Researcher: The target is the alphaproteobacterial flagellar protein FliL: MRRRLFLVLLGSAAFGLAAGPVRAEAFMALATRTLRGDPARLGWSSLRAGFRVQFPVAASGRKFMDRQHDVMDAVERALERARYDPNGGAQERERLARLIEDTVRRAAPRGTVSRVYDVWIEAR

The starting design is a 93-residue minibinder: MNVTPLPAENTDLELDRMIVEGLREAPDDADMEELMDVVQAAVEEYIERLEAAGEADDSWKYTFAFRLTGGRTLPVTVYRDGDGTLPILFILA

Predicted starting complex, target first:
Amino acid sequence: MRRRLFLVLLGSAAFGLAAGPVRAEAFMALATRTLRGDPARLGWSSLRAGFRVQFPVAASGRKFMDRQHDVMDAVERALERARYDPNGGAQERERLARLIEDTVRRAAPRGTVSRVYDVWIEAR
Amino acid sequence: MNVTPLPAENTDLELDRMIVEGLREAPDDADMEELMDVVQAAVEEYIERLEAAGEADDSWKYTFAFRLTGGRTLPVTVYRDGDGTLPILFILA
């Protein structure tokens, strides 16, 4: 969103909306395909992950959806190289969840992602 | 809750009905996470039916829209990539 200073100096998403149309938040649930890995190198032989994304407005969600193939490709590539012990507990899960979030934010259109959350991992 | 399906382009009547049935069982004050859980469960059941029919490898994108209790509108997009195993849901709160 570009700054458009008409009567007001600020260009952030909060402008013009107190009396304007209501903007609804948008959400998306996504999952990877089942990935195959070398358990000697990575700790797992198969891994699938999913997560939810919150967007500030529906237009951000639609822009993200137009690029979701690229985002999910990036997530899958990052996970294919990631060590993860399926029995490693919450700290291990949080580390992988952070990798997923960082990858999503880097690959997604700028400014579209408010939150990445509800990460789940199924691995063997 | 009260659920009225609204017109949407490129929809699927069976999946629409399954989502409506699930949403109608949700509480009137269901939050977005509860609504997403309901929609995702309906979509997962729909995919199980496709798998049983031997049609699970197709790619598709369906859109839906629902008027909910309190006047909220819930548009939903469900996308399935033939290489993937779960749909992608887009829900507007």
């Amino acid at each position: 969103m570009r700054r458009r200073l008409f009567l007001v100096l600020l260009g952030s998403a909060a402008f013009g909306l107190a009396a304007g149309p209501v903007r609804a938040e948008a959400f998306m649930a996504l999952a990877t395909r089942t990935l195959r890995g070398d358990p000697a190198r990575l700790g797992w032989s198969s891994l699938r992950a999913g997560f939810r994304v919150q967007f500030p407005v529906a237009a951000s969600g639609r822009k993200f959806m137009d690029r979701q193939h690229d985002v999910m490709d990036a997530v899958e590539r990052a996970l294919e190289r990631a060590r993860y012990d399926p029995n490693g507990g919450a700290q291990e899960r949080e580390r992988l969840a952070r990798l997923i979030e960082d990858t999503v934010r880097r690959a997604a259109p700028r400014g579209t992602v408010s939150r990445v959350y509800d990460v789940w991992i199924e691995a063997r | 809750m009260n659920v009225t399906p609204l017109p949407a382009e490129n929809t699927d009547l069976e999946l629409d009905r399954m989502i409506v049935e699930g949403l109608r069982e949700a509480p009137d004050d269901a939050d977005m996470e509860e609504l997403m859980d309901v929609v995702q469960a309906a979509v997962e059941e729909y995919i199980e039916r496709l798998e049983a029919a031997g049609e699970a490898d197709d790619s598709w994108k369906y859109t839906f829209a629902f008027r909910l209790t309190g006047g909220r509108t819930l548009p939903v997009t469900v996308y399935r990539d033939g290489d993937g195993t779960l749909p992608i849901l887009f829900i507007l709160a």

Where do they meet?

Modeller: The site comprises target strands and a neighbouring helix. From the binder's second helix, M32 and M36 rest on target F27, while E33 and D37 form salt bridges with target R52. All structures and outcomes here come from computation rather than experiment.

Researcher: Does M32L/D58G/P75H improve binding?

Modeller: Yes, a large predicted improvement, making it the current lead. L32 retains target F27 and adds E25. The pose shifts, and binder R72 pairs with target E25. Positions 58 and 75 make no lasting contact, and no substitution can be credited alone.

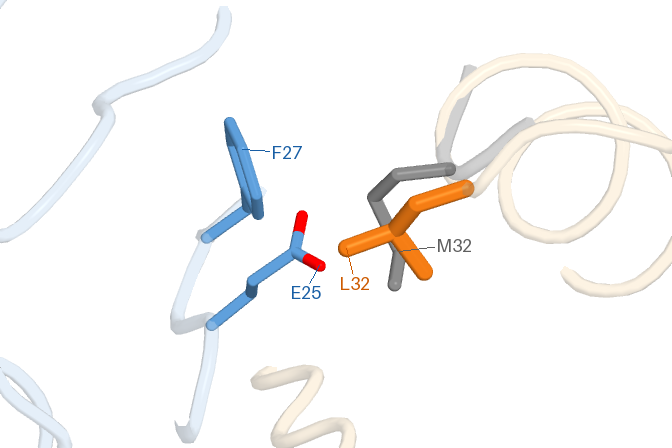
M32L beside target E25 and F27, with the old side chain gray, the new orange and target residues blue. These views use one predicted model apiece and draw its polar contacts as dashes; the discussion ignores those that don't recur across predictions.

Researcher: Does P87W/I88W/A93M raise, lower or preserve binding?

Modeller: It lowers predicted binding sharply. In the lead's fourth strand, P87 touches target M65 and Q68, and I88 pairs with the backbone of target A29. The mutant cannot be placed reliably; adjacent tryptophans may crowd this strand.

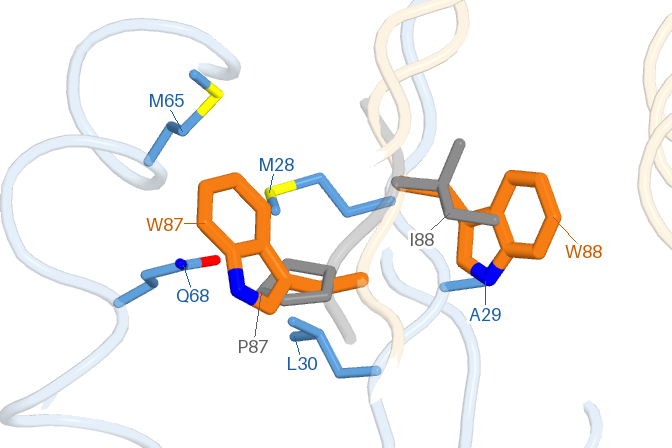
P87W/I88W near target A29, M65 and Q68.

Researcher: Is binding stronger or weaker with Q40E/A41E/I91E?

Modeller: Much weaker, as modelled. E40 turns a hydrogen bond with target R52 into a salt bridge, E91 keeps target A58 and pairs with R62, and E41 has no steady partner. Stripping water from these charges may cost more than the bridges repay.

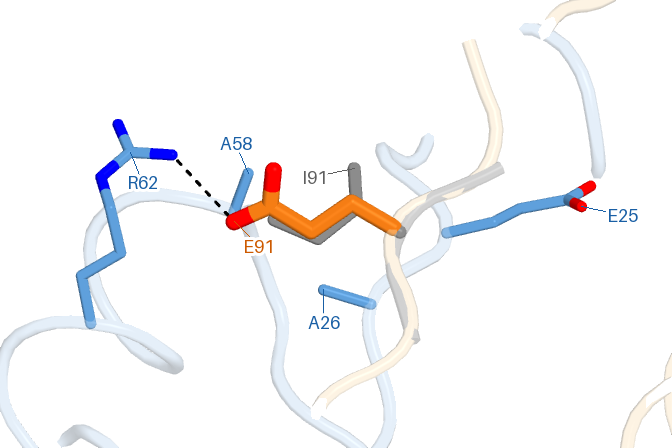
I91E near target A58 and R62, with the old binder overlaid on the new pose.

Researcher: Is Q40E/I91V a weaker or stronger partner?

Modeller: Weaker, the prediction says. E40 again bridges to target R52, while the shorter V91 only grazes target A58, where isoleucine packs. Either substitution could be responsible.

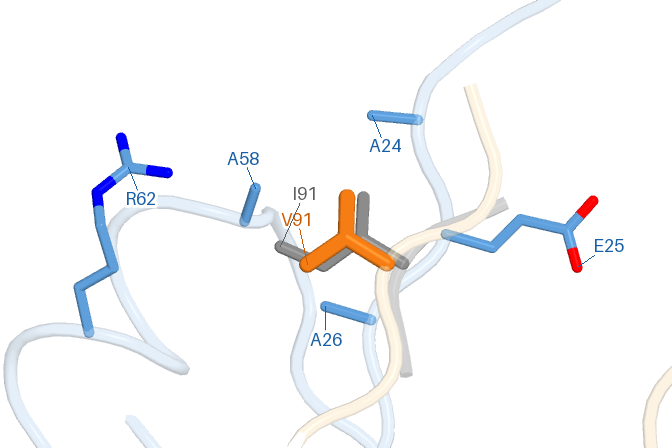
I91V near target A24, E25, A26 and A58.

Researcher: Does L32M/R80Y tighten or loosen the complex?

Modeller: It tightens the modelled complex and becomes the current lead. The restored M32 keeps target F27 but releases E25, which binder L92 now touches. Position 80 has no steady contact either way, so the gain lacks a clear explanation.

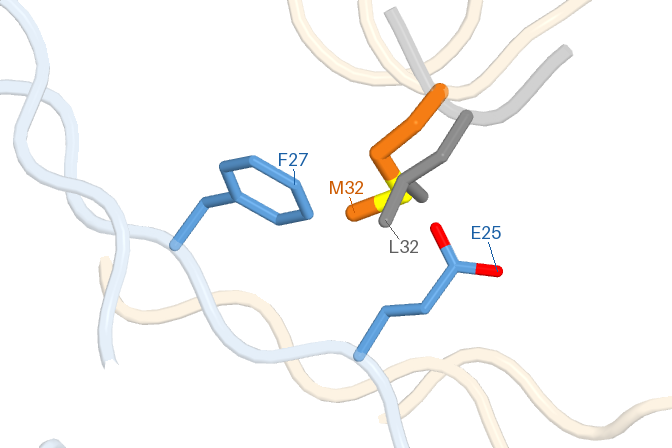
L32M beside target E25 and F27.

Researcher: How does F90Y affect the favourability of binding?

Modeller: It is essentially unaffected in the prediction. Y90 preserves the backbone hydrogen bond to target F27 but loses the packing there, and binder Q40 lets go of target R52, apparently at little cost.

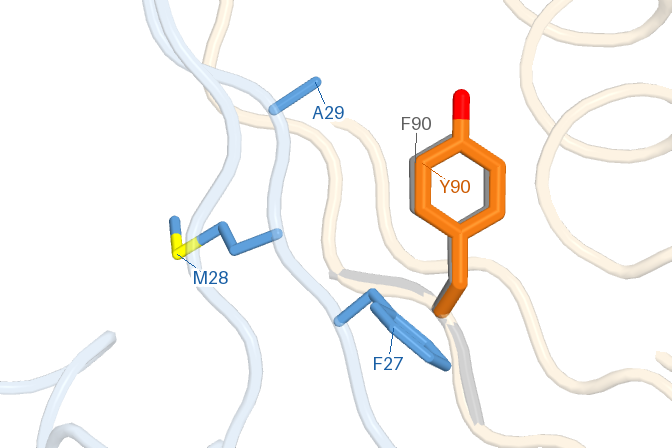
F90Y beside target F27, M28 and A29.

Researcher: Is F90W an improvement?

Modeller: No, predicted binding is about equal. The backbone bond stays, and the larger ring spreads from target F27 onto M28 and A29. Losses elsewhere, including binder L89 against target R62, may offset that.

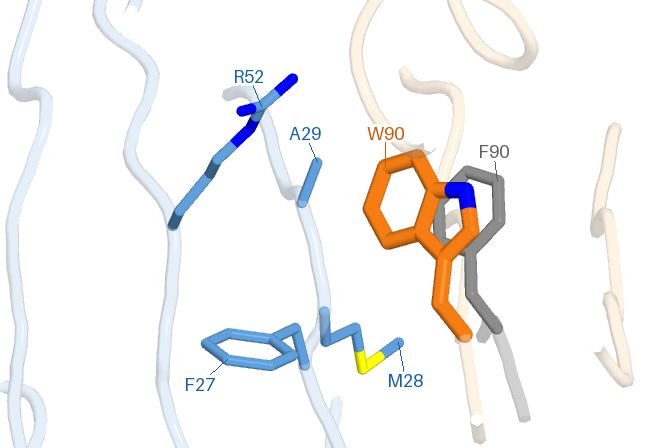
F90W near target F27, M28, A29 and R52.

Researcher: Consider D83K/I88H/F90V. What happens to binding?

Modeller: It falls steeply in the model. K83 loses a faint contact with target R33, H88 adds packing against target A29, and V90 stops packing against target F27. The backbone bonds at 88 and 90 survive, suggesting that strand pairing alone is insufficient.

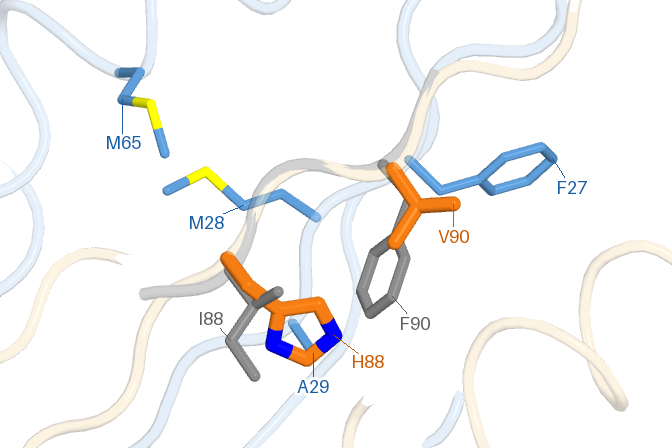
F90V and I88H near target F27, M28, A29 and M65.

Researcher: Stronger or weaker for D37V/I88W?

Modeller: Far weaker, by prediction. W88 keeps its backbone bond, but valine cannot replace D37's salt bridge to target R52. The pose shifts, and binder E33 leaves target Y117. Disrupting this polar cluster is a plausible cause, though tryptophan may contribute.

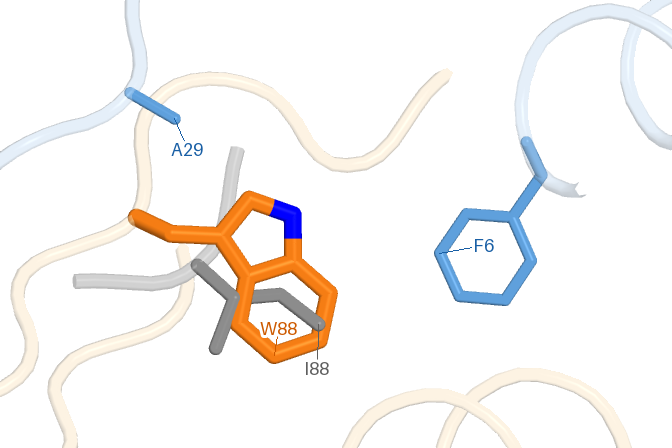
I88W near target F6 and A29, with the old binder overlaid on the new pose.

Researcher: What kind of partner does M36Y make?

Modeller: A much weaker one, as computed. Methionine lies against target F27 and R52, tyrosine against F27 and A29. The binder shifts, losing the D37 bridge to target R52 and the E33 bond to target Y117. The rigid ring probably fits poorly where methionine can bend.

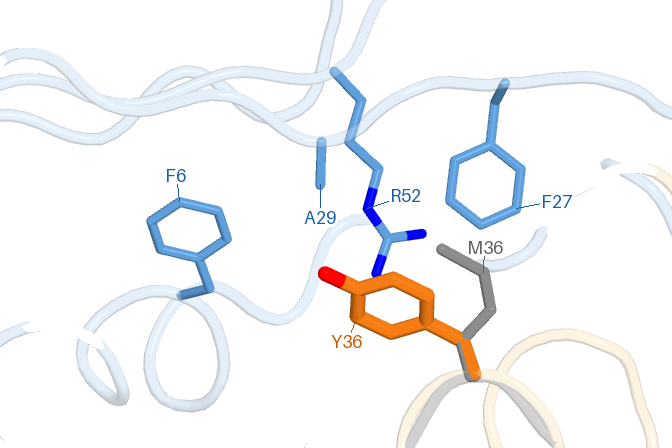
M36Y near target F27, A29 and R52, with the old binder overlaid on the new pose.

Researcher: Does P87V tighten or loosen the complex?

Modeller: It tightens the predicted complex and becomes the current lead. Proline touches target Q68, whereas valine also reaches A31, M65 and M72. Valine suits strands and restores a backbone NH, which may help seat this strand beside the target helix.

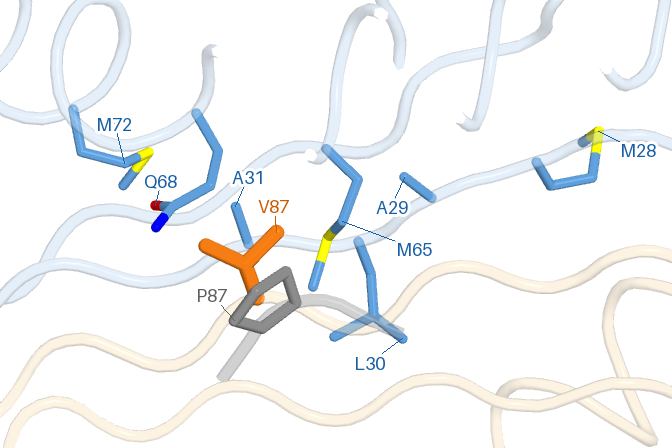
P87V among target A31, M65, Q68 and M72.

Researcher: Does binding become more favourable with T85Y/L89F?

Modeller: It stays about level in the model. Y85 trades a hydrogen bond with target R33 for one with Q68. F89 keeps leucine's contacts with target F55, G61, R62 and M65 and adds M28. Lost packing nearby may cancel any gain.

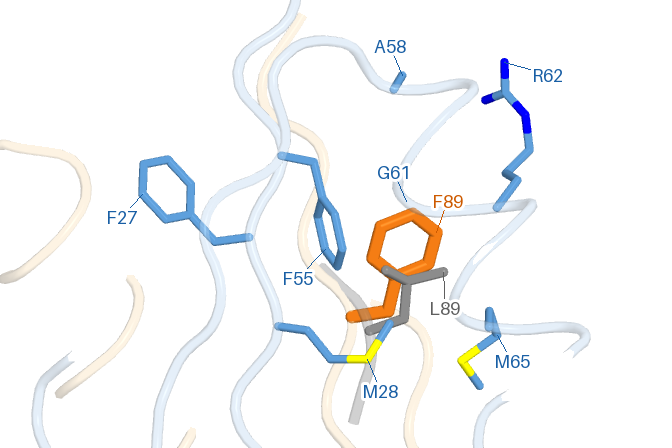
L89F among target M28, F55, G61, R62 and M65.

Researcher: Does A93L improve on the lead?

Modeller: No, expected binding is neither better nor worse. This terminal residue goes from brushing target E25 to brushing A24, so leucine probably buries little.

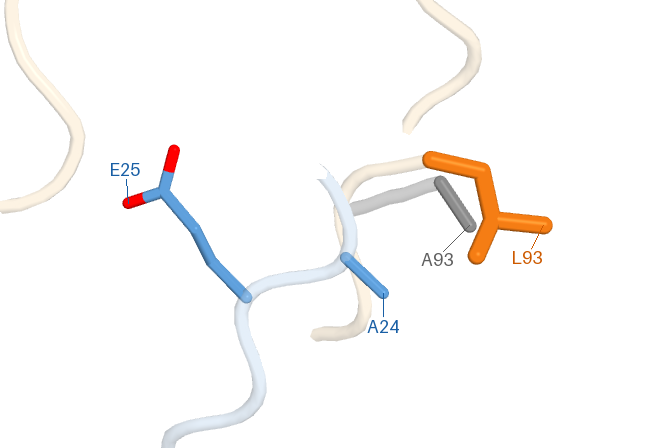
A93L near target A24 and E25.

Researcher: Does M36D/G84S/L92M raise or lower binding?

Modeller: It greatly lowers predicted binding, and the binder sits differently. D36 abandons methionine's packing against target M28, L30 and R52 for F27 and Y117. Positions 84 and 92 lose backbone bonds to target T34 and A26. Placing charge at a greasy contact may be part of the problem.

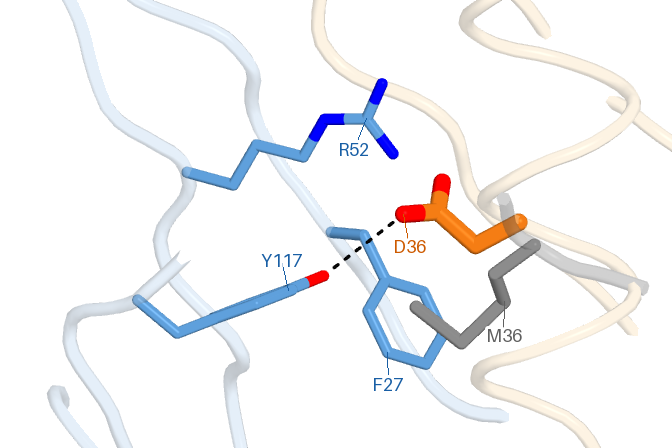
M36D near target F27, R52 and Y117, with the old binder overlaid on the new pose.

Researcher: Which word fits M36Y/V87N/A93D, stronger or weaker?

Modeller: Weaker, in the model. N87 hydrogen-bonds to target A31 and Q68 but gives up M65 and M72, while D93 hardly reaches the target. As with M36Y alone, the pose shifts and binder D37 and E33 lose contacts, which points toward the tyrosine.

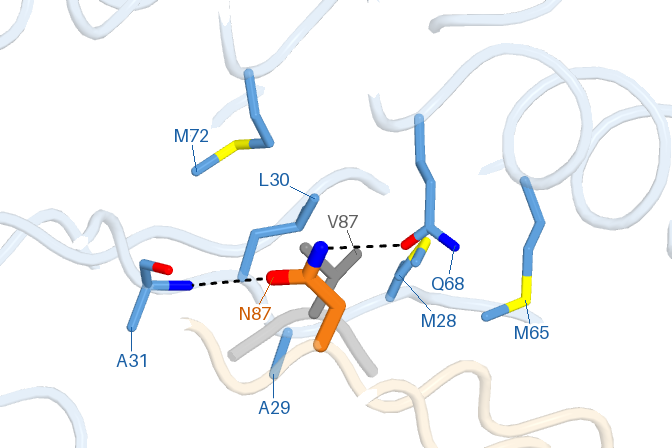
V87N among target A31, M65, Q68 and M72.

Researcher: Is V87Y a weaker or stronger partner?

Modeller: Apparently neither, as modelled. Tyrosine keeps target Q68 and M72, exchanging A31 and M65 for M28, L30 and a hydrogen bond to H69. A ring seems to have room here.

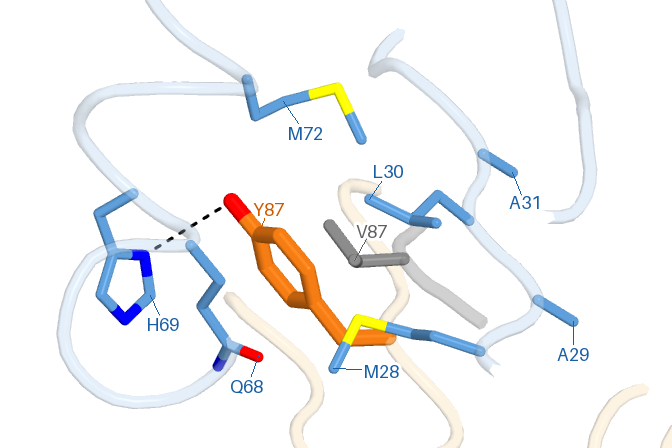
V87Y among target M28, L30, Q68, H69 and M72.

Researcher: Does D28N/A30E make the complex tighter or looser?

Modeller: Far looser, by prediction. The pose shifts, and binder E33 loses target R52 and Y117. Neither loop position has a steady contact before or after, so the effect is presumably indirect, perhaps through placement of the following helix.

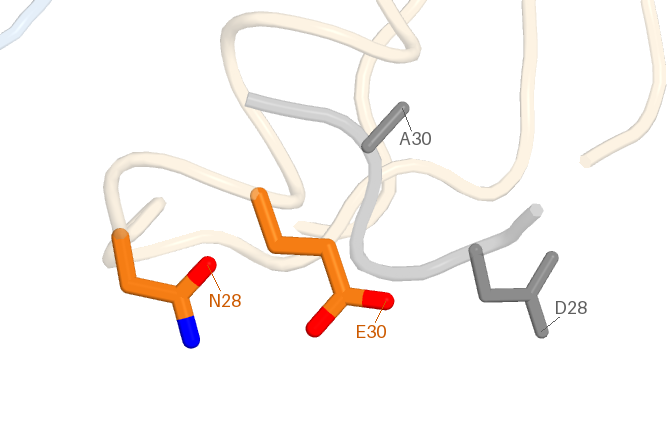
D28N/A30E, with the old binder overlaid on the new pose and no target residue near enough to draw.

Researcher: How does I88T/I91M affect favourability?

Modeller: The computed value hardly changes. In the current lead, I88 bonds to the backbone of target L30; T88 pairs with A29 instead. M91 keeps target A58 and swaps F27 for R62. These exchanges seem to balance.

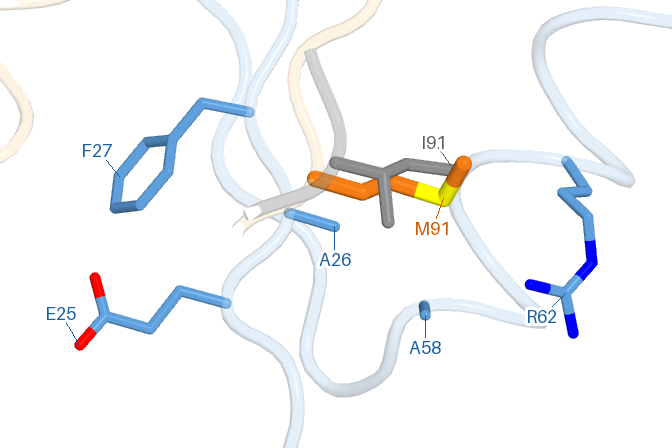
I91M near target F27, A58 and R62.

Researcher: Is P27D/I88Y/F90M an improvement?

Modeller: No, predicted binding is about the same. Binder position 27 stays out of steady contact. The backbone partners of 88 and 90 move from target L30 and M28 to A29 and F27, so strand pairing persists.

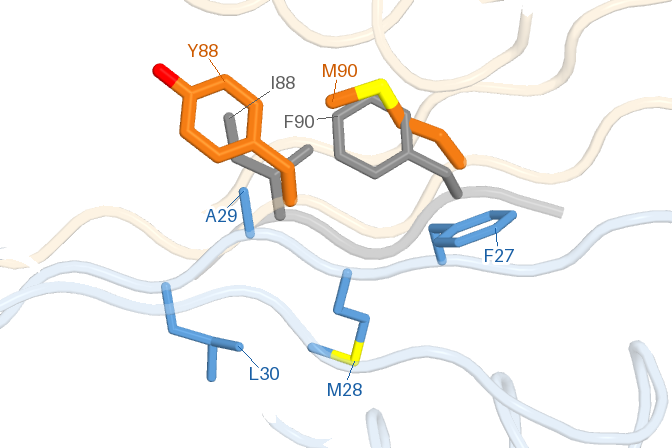
F90M and I88Y beside target F27, M28, A29 and L30.

Researcher: Which design is best overall?

Modeller: The one carrying D58G/P75H/R80Y/P87V, with M32 restored. Its interface is confidently modelled, and its predicted binding is far better than the start's.

Its sequence is: MNVTPLPAENTDLELDRMIVEGLREAPDDADMEELMDVVQAAVEEYIERLEAAGEADGSWKYTFAFRLTGGRTLHVTVYYDGDGTLVILFILA

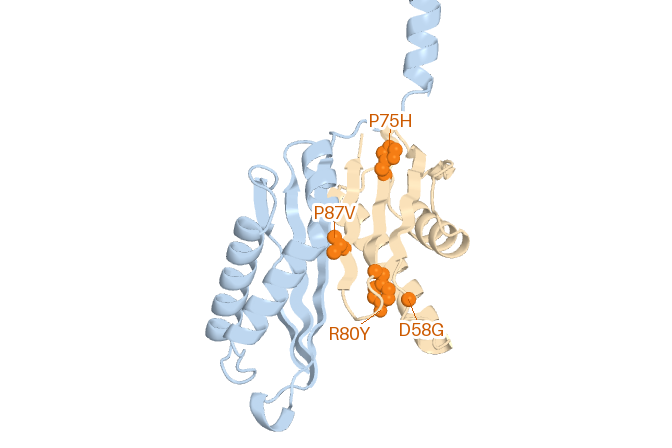
The final complex, with the target pale blue, the binder pale orange and side chains that differ from the start as orange spheres.

Researcher: What does this target want from a binder?

Modeller: The predictions favour binder residues 84 to 92 pairing backbone to backbone along target A26 to T34. Hydrophobic side chains at 87, 89 and 91 meet the target helix: valine at 87 beats proline, with tyrosine comparable, and leucine and isoleucine serve at 89 and 91. Position 90 accepts several aromatic rings.

On the binder's second helix, they favour flexible, nonpolar M36 and acidic E33 and D37 around target R52, with E33 also holding target Y117.

They argue against tyrosine at 36. Aspartate there, valine at 37, tryptophan at 88, glutamate at 40 or 91 and the D28N/A30E loop substitutions also warrant caution, though each appears only in combinations. Extra bulk or another salt bridge does not by itself promise better predicted binding.